Side-chain substitutions in a nanobody against a Methanosarcinales DUF86 protein

The surface covered by this nanobody was a helical face of a DUF86 domain-containing protein from Methanosarcinales, where hydrophobic side chains lay among glutamates and lysines. Nothing was measured at the bench: all structures and outcomes here were computed predictions.

Target sequence: MTQKDRYLSKFERFIREEEFILTHRIEDEVTERALLYALEVAIEISMDIIAMKIRDMGLKVEDDATNIERITREGILSTSEADFLRQMNGVRNFIVHRYNHLDMDIINEALSRIDELKGIIVKIAEY

Starting nanobody (VHH) sequence: QVQLQESGGGLVQAGGSLRLSCAASGSISIILRMGWYRQAPGKQRELVAHSTSSGAKTYADSVKGRFTISRDNAKNTVYLQMNSLKPEDTAVYYCNALIYTDEGGIREYWGQGTQVTVSS

Structure prediction before any mutation:
């Protein structure tokens, strides 16, 4: 798979999930499940893009938290952008583990900031 | 080496209409998404509308039913038809595109902005 194919396919999928998030609201169990899934996928794609960039730079790919720290140390992201990514990754881990109750304020905030996440992954890909 | 050229802004009375255009030129392989953001004085830039390569369209709640986004893929151009304009729509409107370039990179581009002023 070429570098073109790897980033392009990740961005095409991210855009699809972002569009779903931007055009729906949590109104019932069906929309809740769908939006949680879309958010989870969008964040996972973001972590994949970070890992892909680290690999492209000839650096060792690690876990998500370490990858975020590494890409920040390389000067690609500001500390506030890195903090945002850590928050989003925490939301994804929360969703994946299916805790007994979901803090819907945290979920709704993450959904509302999906375009900010888009801006960050574009910045990473441009580097 | 991609440039976005906006046109169509201006002064219009409340209830009126304007049509914005944004043409993308340069080293373009795929336009993943094109659309419009706006920024009023003292406010943050906000999404107005965008259209994806798959044909999906997204609108801010404040403009739904009044604004329509469309694309001419042959001309790499996006249009924003703005109807029933309100003073609250007054802002600089920026074209935005997410583009996969001929050199094999994902890049985001912004136009210079076009002023839309809606008087009462």
């Amino acid at each position: 798979m070429t570098q073109k194919d790897r980033y392009l396919s990740k961005f095409e999928r991210f855009i699809r999930e972002e569009e779903f998030i931007l055009t729906h609201r949590i109104e019932d169990e069906v929309t809740e499940r769908a939006l949680l899934y879309a958010l989870e996928v969008a964040i996972e794609i973001s972590m994949d893009i970070i890992a892909m960039k680290i690999r492209d730079m000839g650096l060792k790919v690690e876990d998500d938290a370490t990858n975020i720290e590494r890409i920040t140390r390389e000067g690609i992201l500001s500390t506030s952008e890195a903090d945002f990514l850590r928050q989003m990754n925490g939301v994804r881990n929360f969703i994946v583990h299916r805790y007994n109750h979901l803090d819907m304020d945290i979920i709704n905030e993450a959904l509302s900031r999906i375009d900010e996440l888009k801006g960050i992954i574009v910045k990473i890909a441009e580097y | 080496q991609v440039q976005l050229q906006e046109s169509g802004g201006g002064l219009v009375q409340a209830g009126g209409s304007l049509r914005l255009s944004c043409a993308a030129s340069g080293s373009i392989s795929i336009i993943l998404r094109m659309g419009w953001y706006r920024q009023a004085p003292g406010k943050q830039r906000e999404l107005v509308a965008h259209s994806t390569s798959s044909g999906a369209k997204t609108y801010a709640d404040s403009v739904k039913g009044r604004f329509t986004i469309s694309r001419d893929n042959a001309k790499n151009t996006v249009y924003l038809q703005m109807n029933s304009l309100k003073p609250e729509d007054t802002a600089v409107y920026y074209c935005n595109a997410l583009i996969y370039t001929d050199e094999g990179g994902i890049r985001e581009y912004w136009g210079q902005g076009t002023q839309v002023t809606v008087s009462s």

Residues were numbered sequentially along each chain, with no antibody scheme. In the starting model, binder Ile30 and Leu32 in CDR1 and Leu98, Tyr100 and Ile106 in CDR3 covered target Leu8, Phe11, Ile15 and Val122. CDR2 gathered around target Glu19, while the end of CDR3 met target Lys118 and Glu126. Each trial was compared with the parent sequence, meaning the best design up to that point.

In trial 1, Arg33Asp/Leu98Tyr/Arg107His likely disfavored complex formation. In CDR1, Arg33 had formed salt bridges with target Glu18, Glu19 and Asp115. Aspartate paired with target Lys118 instead but put a negative charge beside Glu18, a plausible penalty. In CDR3, Tyr98 traded target Ile15 for Phe11 and Lys118, and His107 hydrogen-bonded to target Glu126. The starting sequence remained the parent.

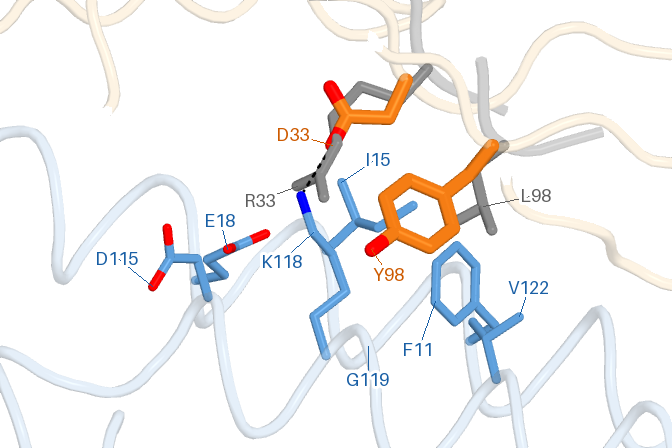
Arg33Asp and Leu98Tyr near target Phe11, Glu18 and Lys118, with old side chains gray, new ones orange and target residues blue. The close-ups each come from a single predicted structure, whose polar contacts are dashed; only those that persist from model to model count as bonds in the text.

With Thr58Val/Tyr100Lys in trial 2, predicted binding weakened. Valine in CDR2 still rested against target Leu22 and Thr23, but lacked the hydroxyl that had bonded to target Glu19, and binder His50 lost its bond to that glutamate too. In CDR3, Lys100 kept contact with target Leu8 but not Lys4, perhaps because the like charges repelled.

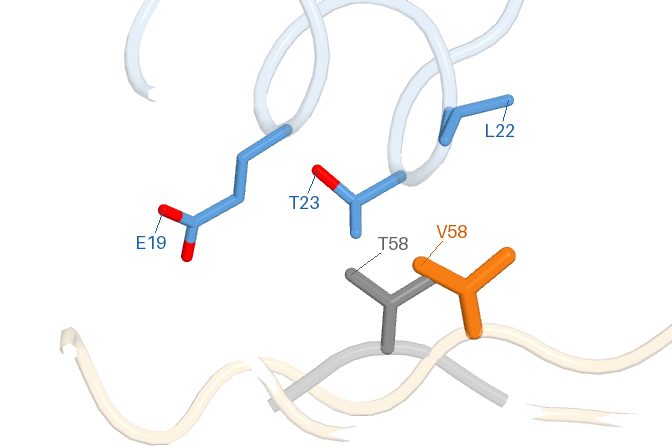
Thr58Val beside target Glu19, Leu22 and Thr23.

Modelled binding after His50Gln/Ala56Pro/Tyr100Glu, trial 3, was far weaker. In CDR2, His50 had hydrogen-bonded to target Glu19 and Ala56 had only grazed it, while Tyr100 in CDR3 had lain against target Lys4 and Leu8. The variant could not be placed reliably, so its contacts were unknown. A carboxylate beside that leucine, or a loop constrained by proline, could have been responsible.

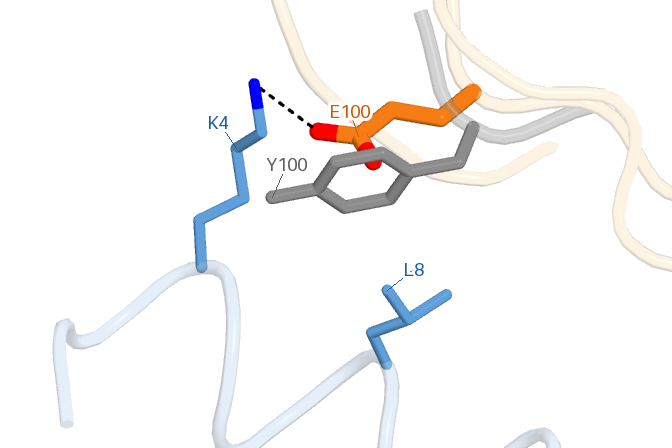
Tyr100Glu with target Lys4 and Leu8.

Against the parent sequence, the Tyr100Phe/Gly104Arg/Gly105Leu variant of trial 4 won on predicted affinity. Neither CDR3 glycine had held a steady contact, whereas Arg104 and Leu105 both leaned on target Lys4, and the arginine formed a salt bridge with target Asp5. Phe100 kept target Leu8 but left Lys4. Giving an idle stretch of loop side chains that reached the target probably helped, and all three substitutions were carried forward.

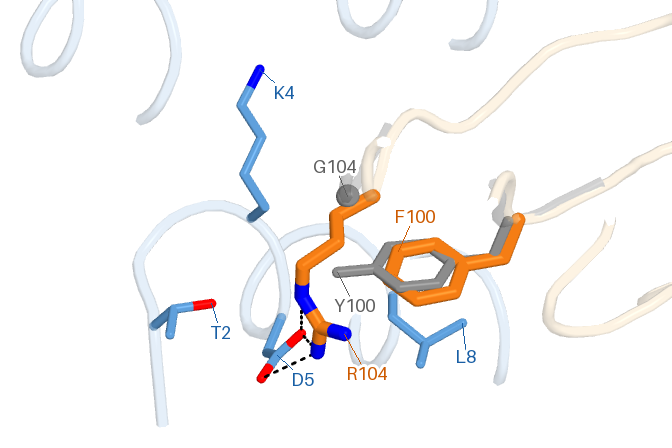
Tyr100Phe and Gly104Arg near target Lys4, Asp5 and Leu8.

In trial 5, Ile30Tyr/Leu98Ile/Phe100Gly was predicted to disfavor complex formation strongly. Tyr30 in CDR1 added a hydrogen bond to target Glu12. In CDR3, however, Ile98 touched target Lys118 in place of Ile15 and Val122, Gly100 let go of target Leu8, and Arg104 lost its salt bridge. The new polar contact apparently could not repay the lost hydrophobic packing.

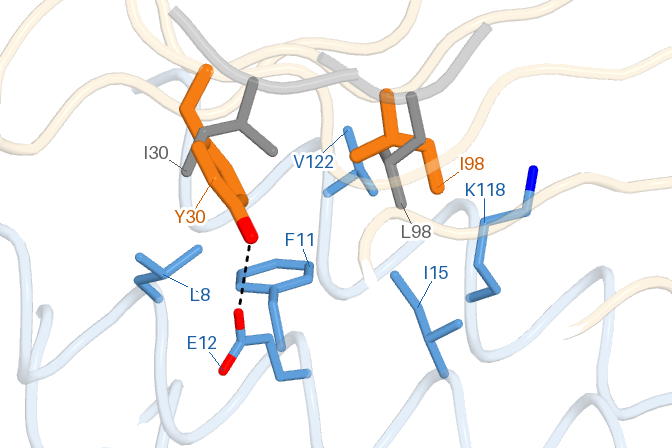
Leu98Ile and Ile30Tyr among target Leu8, Glu12, Ile15, Lys118 and Val122.

With Arg107Asp/Glu108Ile in trial 6, computed binding weakened sharply, and no dependable complex emerged. In the parent's CDR3, Arg107 had rested on target Glu126, while Glu108 had made a backbone hydrogen bond to that residue and a salt bridge to target Lys118. Aspartate would have set one acid against another, and isoleucine could not have kept the salt bridge.

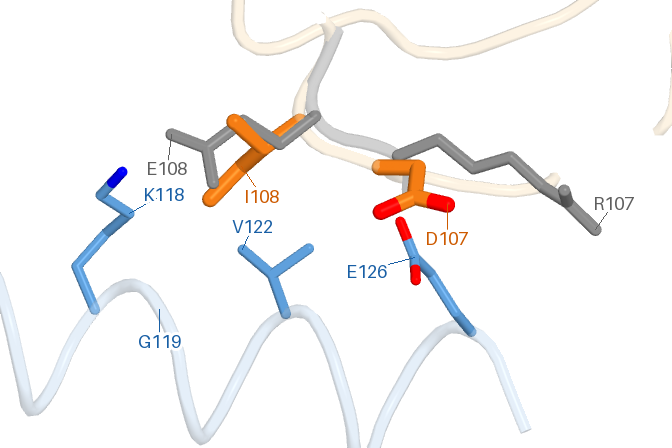
Glu108Ile and Arg107Asp laid onto the parent's pose, near target Lys118 and Glu126.

Binding after Thr52Glu/Ile106Lys, trial 7, was expected to be much weaker. Thr52 in CDR2 had touched target Glu19, and Ile106 in CDR3 had covered target Leu8 and Phe11. The variant's position was uncertain, but both charges looked ill suited: glutamate would have faced another glutamate, and lysine would have had to shed water to sit on a nonpolar patch.

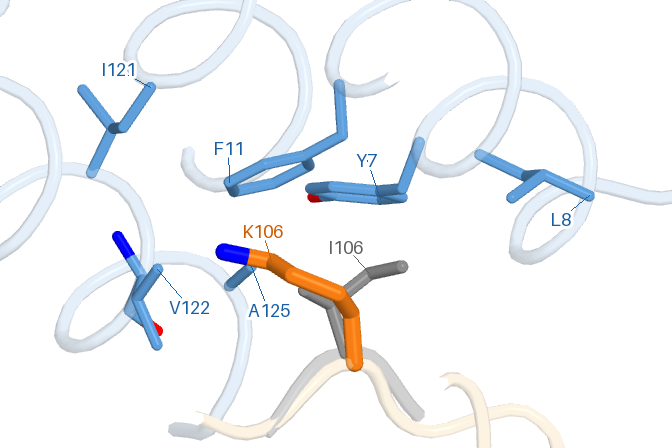
Ile106Lys overlaid on the parent's pose, with target Leu8, Phe11 and Val122.

The Thr52Asn/Ile106Asp/Glu108Gln variant of trial 8 lost heavily to the parent sequence on predicted affinity, again without a trustworthy binding geometry. Binder position 106 had now received a charge of each sign in place of the isoleucine on target Leu8 and Phe11. That suggested a need for a hydrophobic side chain, although the accompanying changes beside target Glu19 and Lys118 could have contributed.

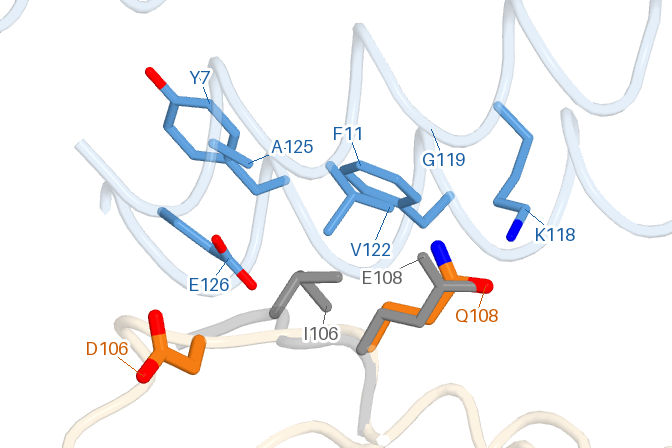
Ile106Asp and Glu108Gln on the parent's pose, near target Phe11, Lys118 and Glu126.

In trial 9, Arg33Val/Glu108Gln likely favored complex formation. Binder Arg33 had paired with target Glu18 and Glu19 but also sat near the positive Lys118; valine instead packed against target Ile15. Binder Gln108 gave up the salt bridge to target Lys118, kept the backbone bond to Glu126 and gained Val122. Salt bridges carry a desolvation cost, so simple packing may have been worth more here. Both substitutions were kept.

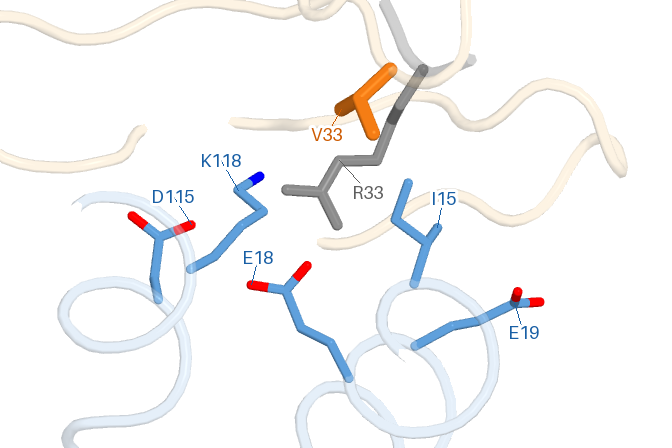
Arg33Val among target Ile15, Glu18, Glu19 and Lys118.

With Phe100Ser/Arg104Asn in trial 10, modelled binding fell steeply. The small, polar Ser100 scarcely reached target Leu8, where the phenyl ring had rested. Asn104 stayed against target Lys4 but had no charge to pair with Asp5. CDR3 thus gave up hydrophobic and ionic contact together, and either loss could have mattered.

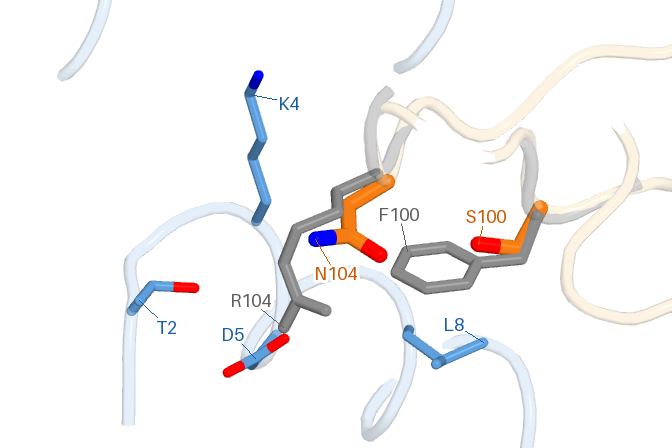
Arg104Asn and Phe100Ser beside target Lys4, Asp5 and Leu8.

Predicted binding after Leu32Ile/Thr52Ser/Arg107Tyr, trial 11, was weaker. Ile32 in CDR1 kept target Leu8 and added Glu12, Ser52 in CDR2 exchanged packing on target Ile15 for a hydrogen bond to Glu19, and Tyr107 stayed on target Glu126. Elsewhere, binder Ile106 slid from target Leu8 to Tyr7, and binder Gln108 left target Val122. These mixed changes offered no clear explanation.

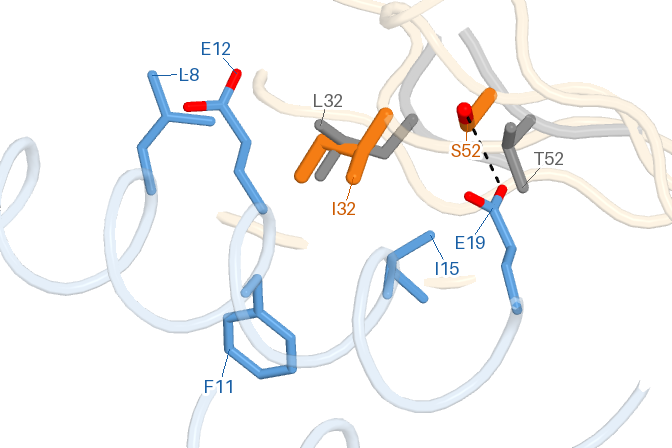
Leu32Ile and Thr52Ser with target Leu8, Glu12, Ile15 and Glu19.

In trial 12, the His50Asn/Thr52Arg/Ile106Val variant beat the parent sequence on computed affinity. In CDR2, Asn50 hydrogen-bonded to target Glu19, whereas histidine had by then been bonding to Lys118. Arg52 kept threonine's contact with target Ile15, extended along Arg16 and formed a salt bridge with Glu19. In CDR3, the still hydrophobic Val106 held target Phe11 and exchanged Leu8 for Ala125.

The whole pose shifted, bringing binder Ser29 to target Lys4 and moving binder Leu32 from target Leu8 to Phe11 and Glu12. Better pairing with the target's Glu19 was a plausible reason for the gain, though inseparable from this repositioning. All three substitutions entered the parent sequence.

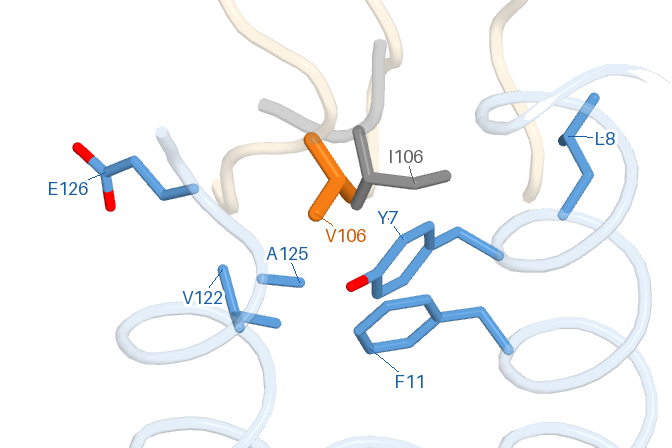
Ile106Val near target Leu8, Phe11 and Ala125.

In trial 13, Thr101Ser/Arg104Tyr likely favored complex formation. In the shifted pose, Arg104 in CDR3 had lain against target Glu126 and Tyr127, with a salt bridge to the former; tyrosine kept only the packing on Glu126. Binder Thr101 had brushed target Lys4, and serine made no lasting contact. Binder Leu32 regained target Leu8, but the local contacts did not explain the improvement. Both substitutions were retained.

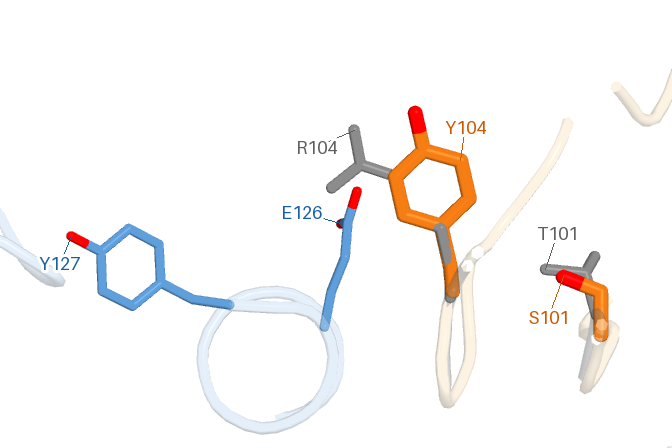
Arg104Tyr and Thr101Ser with target Glu126 and Tyr127.

With Tyr104Asn/Arg107Met/Gln108Asn in trial 14, expected binding weakened. Along CDR3, Asn104 hardly reached target Glu126, and Met107 touched that glutamate without arginine's salt bridge. Asn108, a methylene shorter than glutamine, lost the hydrogen bond to target Lys118. Both reach and charge seemed to matter at this edge of the site.

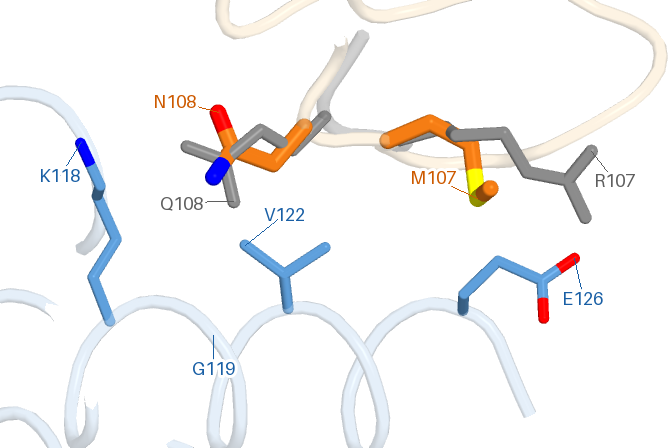
Arg107Met and Gln108Asn beside target Lys118, Val122 and Glu126.

Computed binding after Asn96Lys/Arg107Ser, trial 15, was far weaker, and the nanobody had no well-defined placement. Asn96, at the base of CDR3, had been just within reach of target Lys118, so lysine may have introduced repulsion. Serine at binder position 107 could not have reproduced arginine's salt bridge with target Glu126.

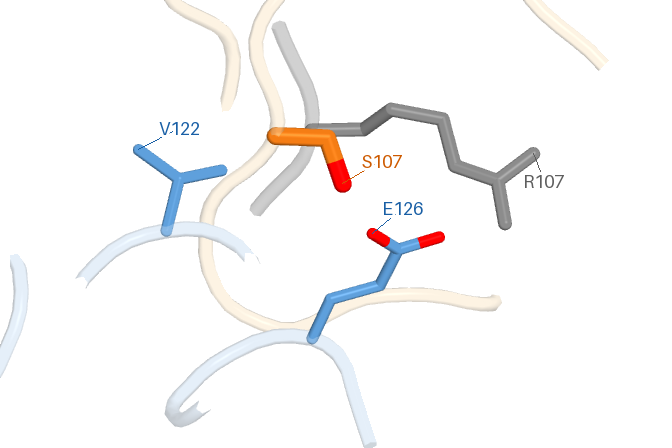
Arg107Ser superimposed on the parent's pose, near target Val122 and Glu126.

Against the parent sequence, the Phe100Val/Tyr104Gly variant of trial 16 lost on predicted affinity by a wide margin. Binder Phe100 had come to span target Lys4, Tyr7, Leu8 and Phe11, whereas valine only skimmed Leu8, suggesting that hydrophobicity without size was insufficient. Binder Gly104 gave up target Glu126, and the neighboring Leu105 came away from target Lys4 and Tyr7.

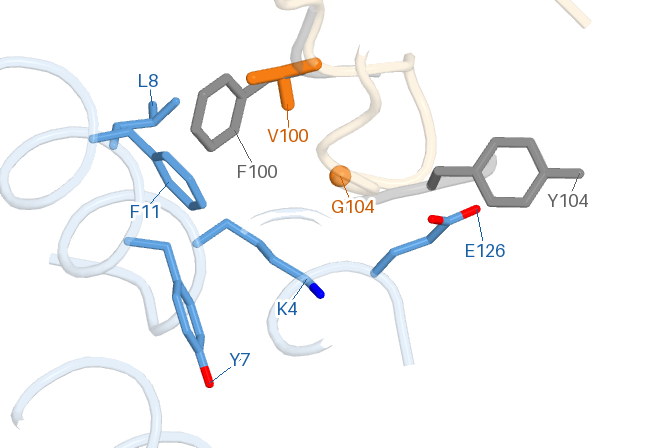
Phe100Val and Tyr104Gly among target Lys4, Tyr7, Leu8, Phe11 and Glu126.

In trial 17, Phe100Tyr/Ser101Ala/Leu105Ile likely disfavored complex formation to a large degree. Within CDR3, Tyr100 kept target Lys4 and Leu8 but lost Tyr7 and Phe11, Ile105 kept target Tyr7 but lost Lys4, and position 101 stayed out of contact. Binder Leu32 also left target Phe11. The added hydroxyl may have fitted this nonpolar spot poorly, or isoleucine's branching may have disturbed the loop.

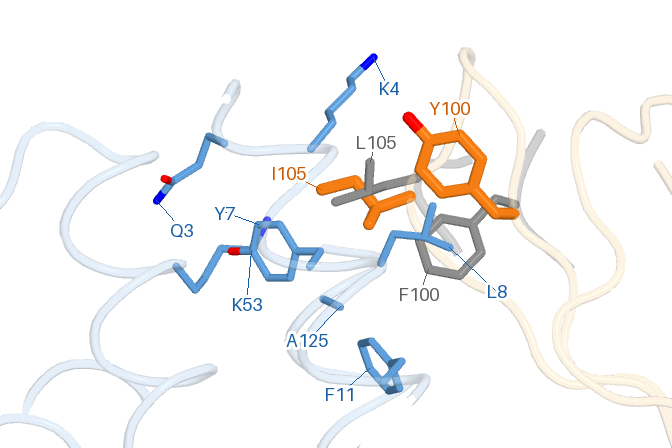
Phe100Tyr and Leu105Ile near target Lys4, Tyr7, Leu8 and Phe11.

With Leu32Pro/Asn96Leu in trial 18, predicted binding weakened greatly, leaving no reliable arrangement to inspect. Leu32 in CDR1 had covered target Leu8, Phe11 and Glu12, while Asn96 in CDR3 had made only glancing contact with target Lys118. Proline would have shortened the side chain's reach and restricted the backbone, though its effect was not isolated.

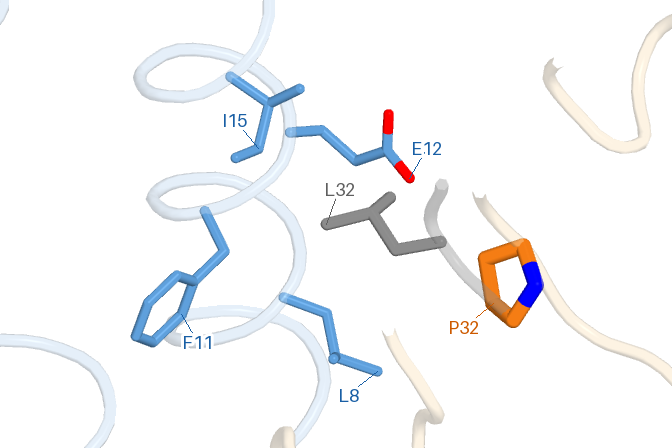
Leu32Pro with target Leu8, Phe11, Glu12 and Ile15.

The best design overall came from trial 13 and carried Arg33Val/His50Asn/Thr52Arg/Tyr100Phe/Thr101Ser/Gly104Tyr/Gly105Leu/Ile106Val/Glu108Gln. It was predicted to bind far better than the starting nanobody, with a confidently modelled interface.

Final sequence: QVQLQESGGGLVQAGGSLRLSCAASGSISIILVMGWYRQAPGKQRELVANSRSSGAKTYADSVKGRFTISRDNAKNTVYLQMNSLKPEDTAVYYCNALIFSDEYLVRQYWGQGTQVTVSS

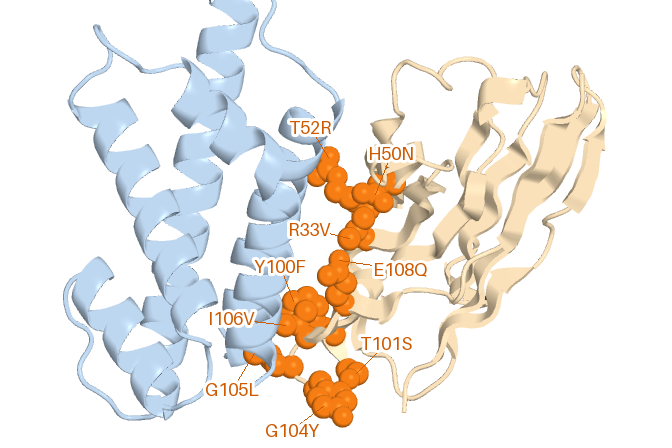
The final complex, with the target pale blue, the binder pale orange and side chains that differ from the start as orange spheres.

Because substitutions always came in groups, the preferences of single positions remained inferences. The predictions favored hydrophobic cover over target Tyr7, Leu8, Phe11, Ile15 and Val122. On the binder, that meant phenylalanine at 100, leucines at 32, 98 and 105, and compact aliphatic side chains at 33 and 106. Around this patch they favored matched polar partners: binder Asn50, Arg52 and Thr58 for target Glu19, binder Tyr104 and Arg107 for target Glu126, and binder Gln108 for target Lys118.

The predictions went against variants that put a charge at binder position 106, a small or polar residue in place of Phe100, or proline at 32. They also disfavored those with acids at binder positions 33, 52 or 107, which faced target glutamates, and every variant that replaced Arg107.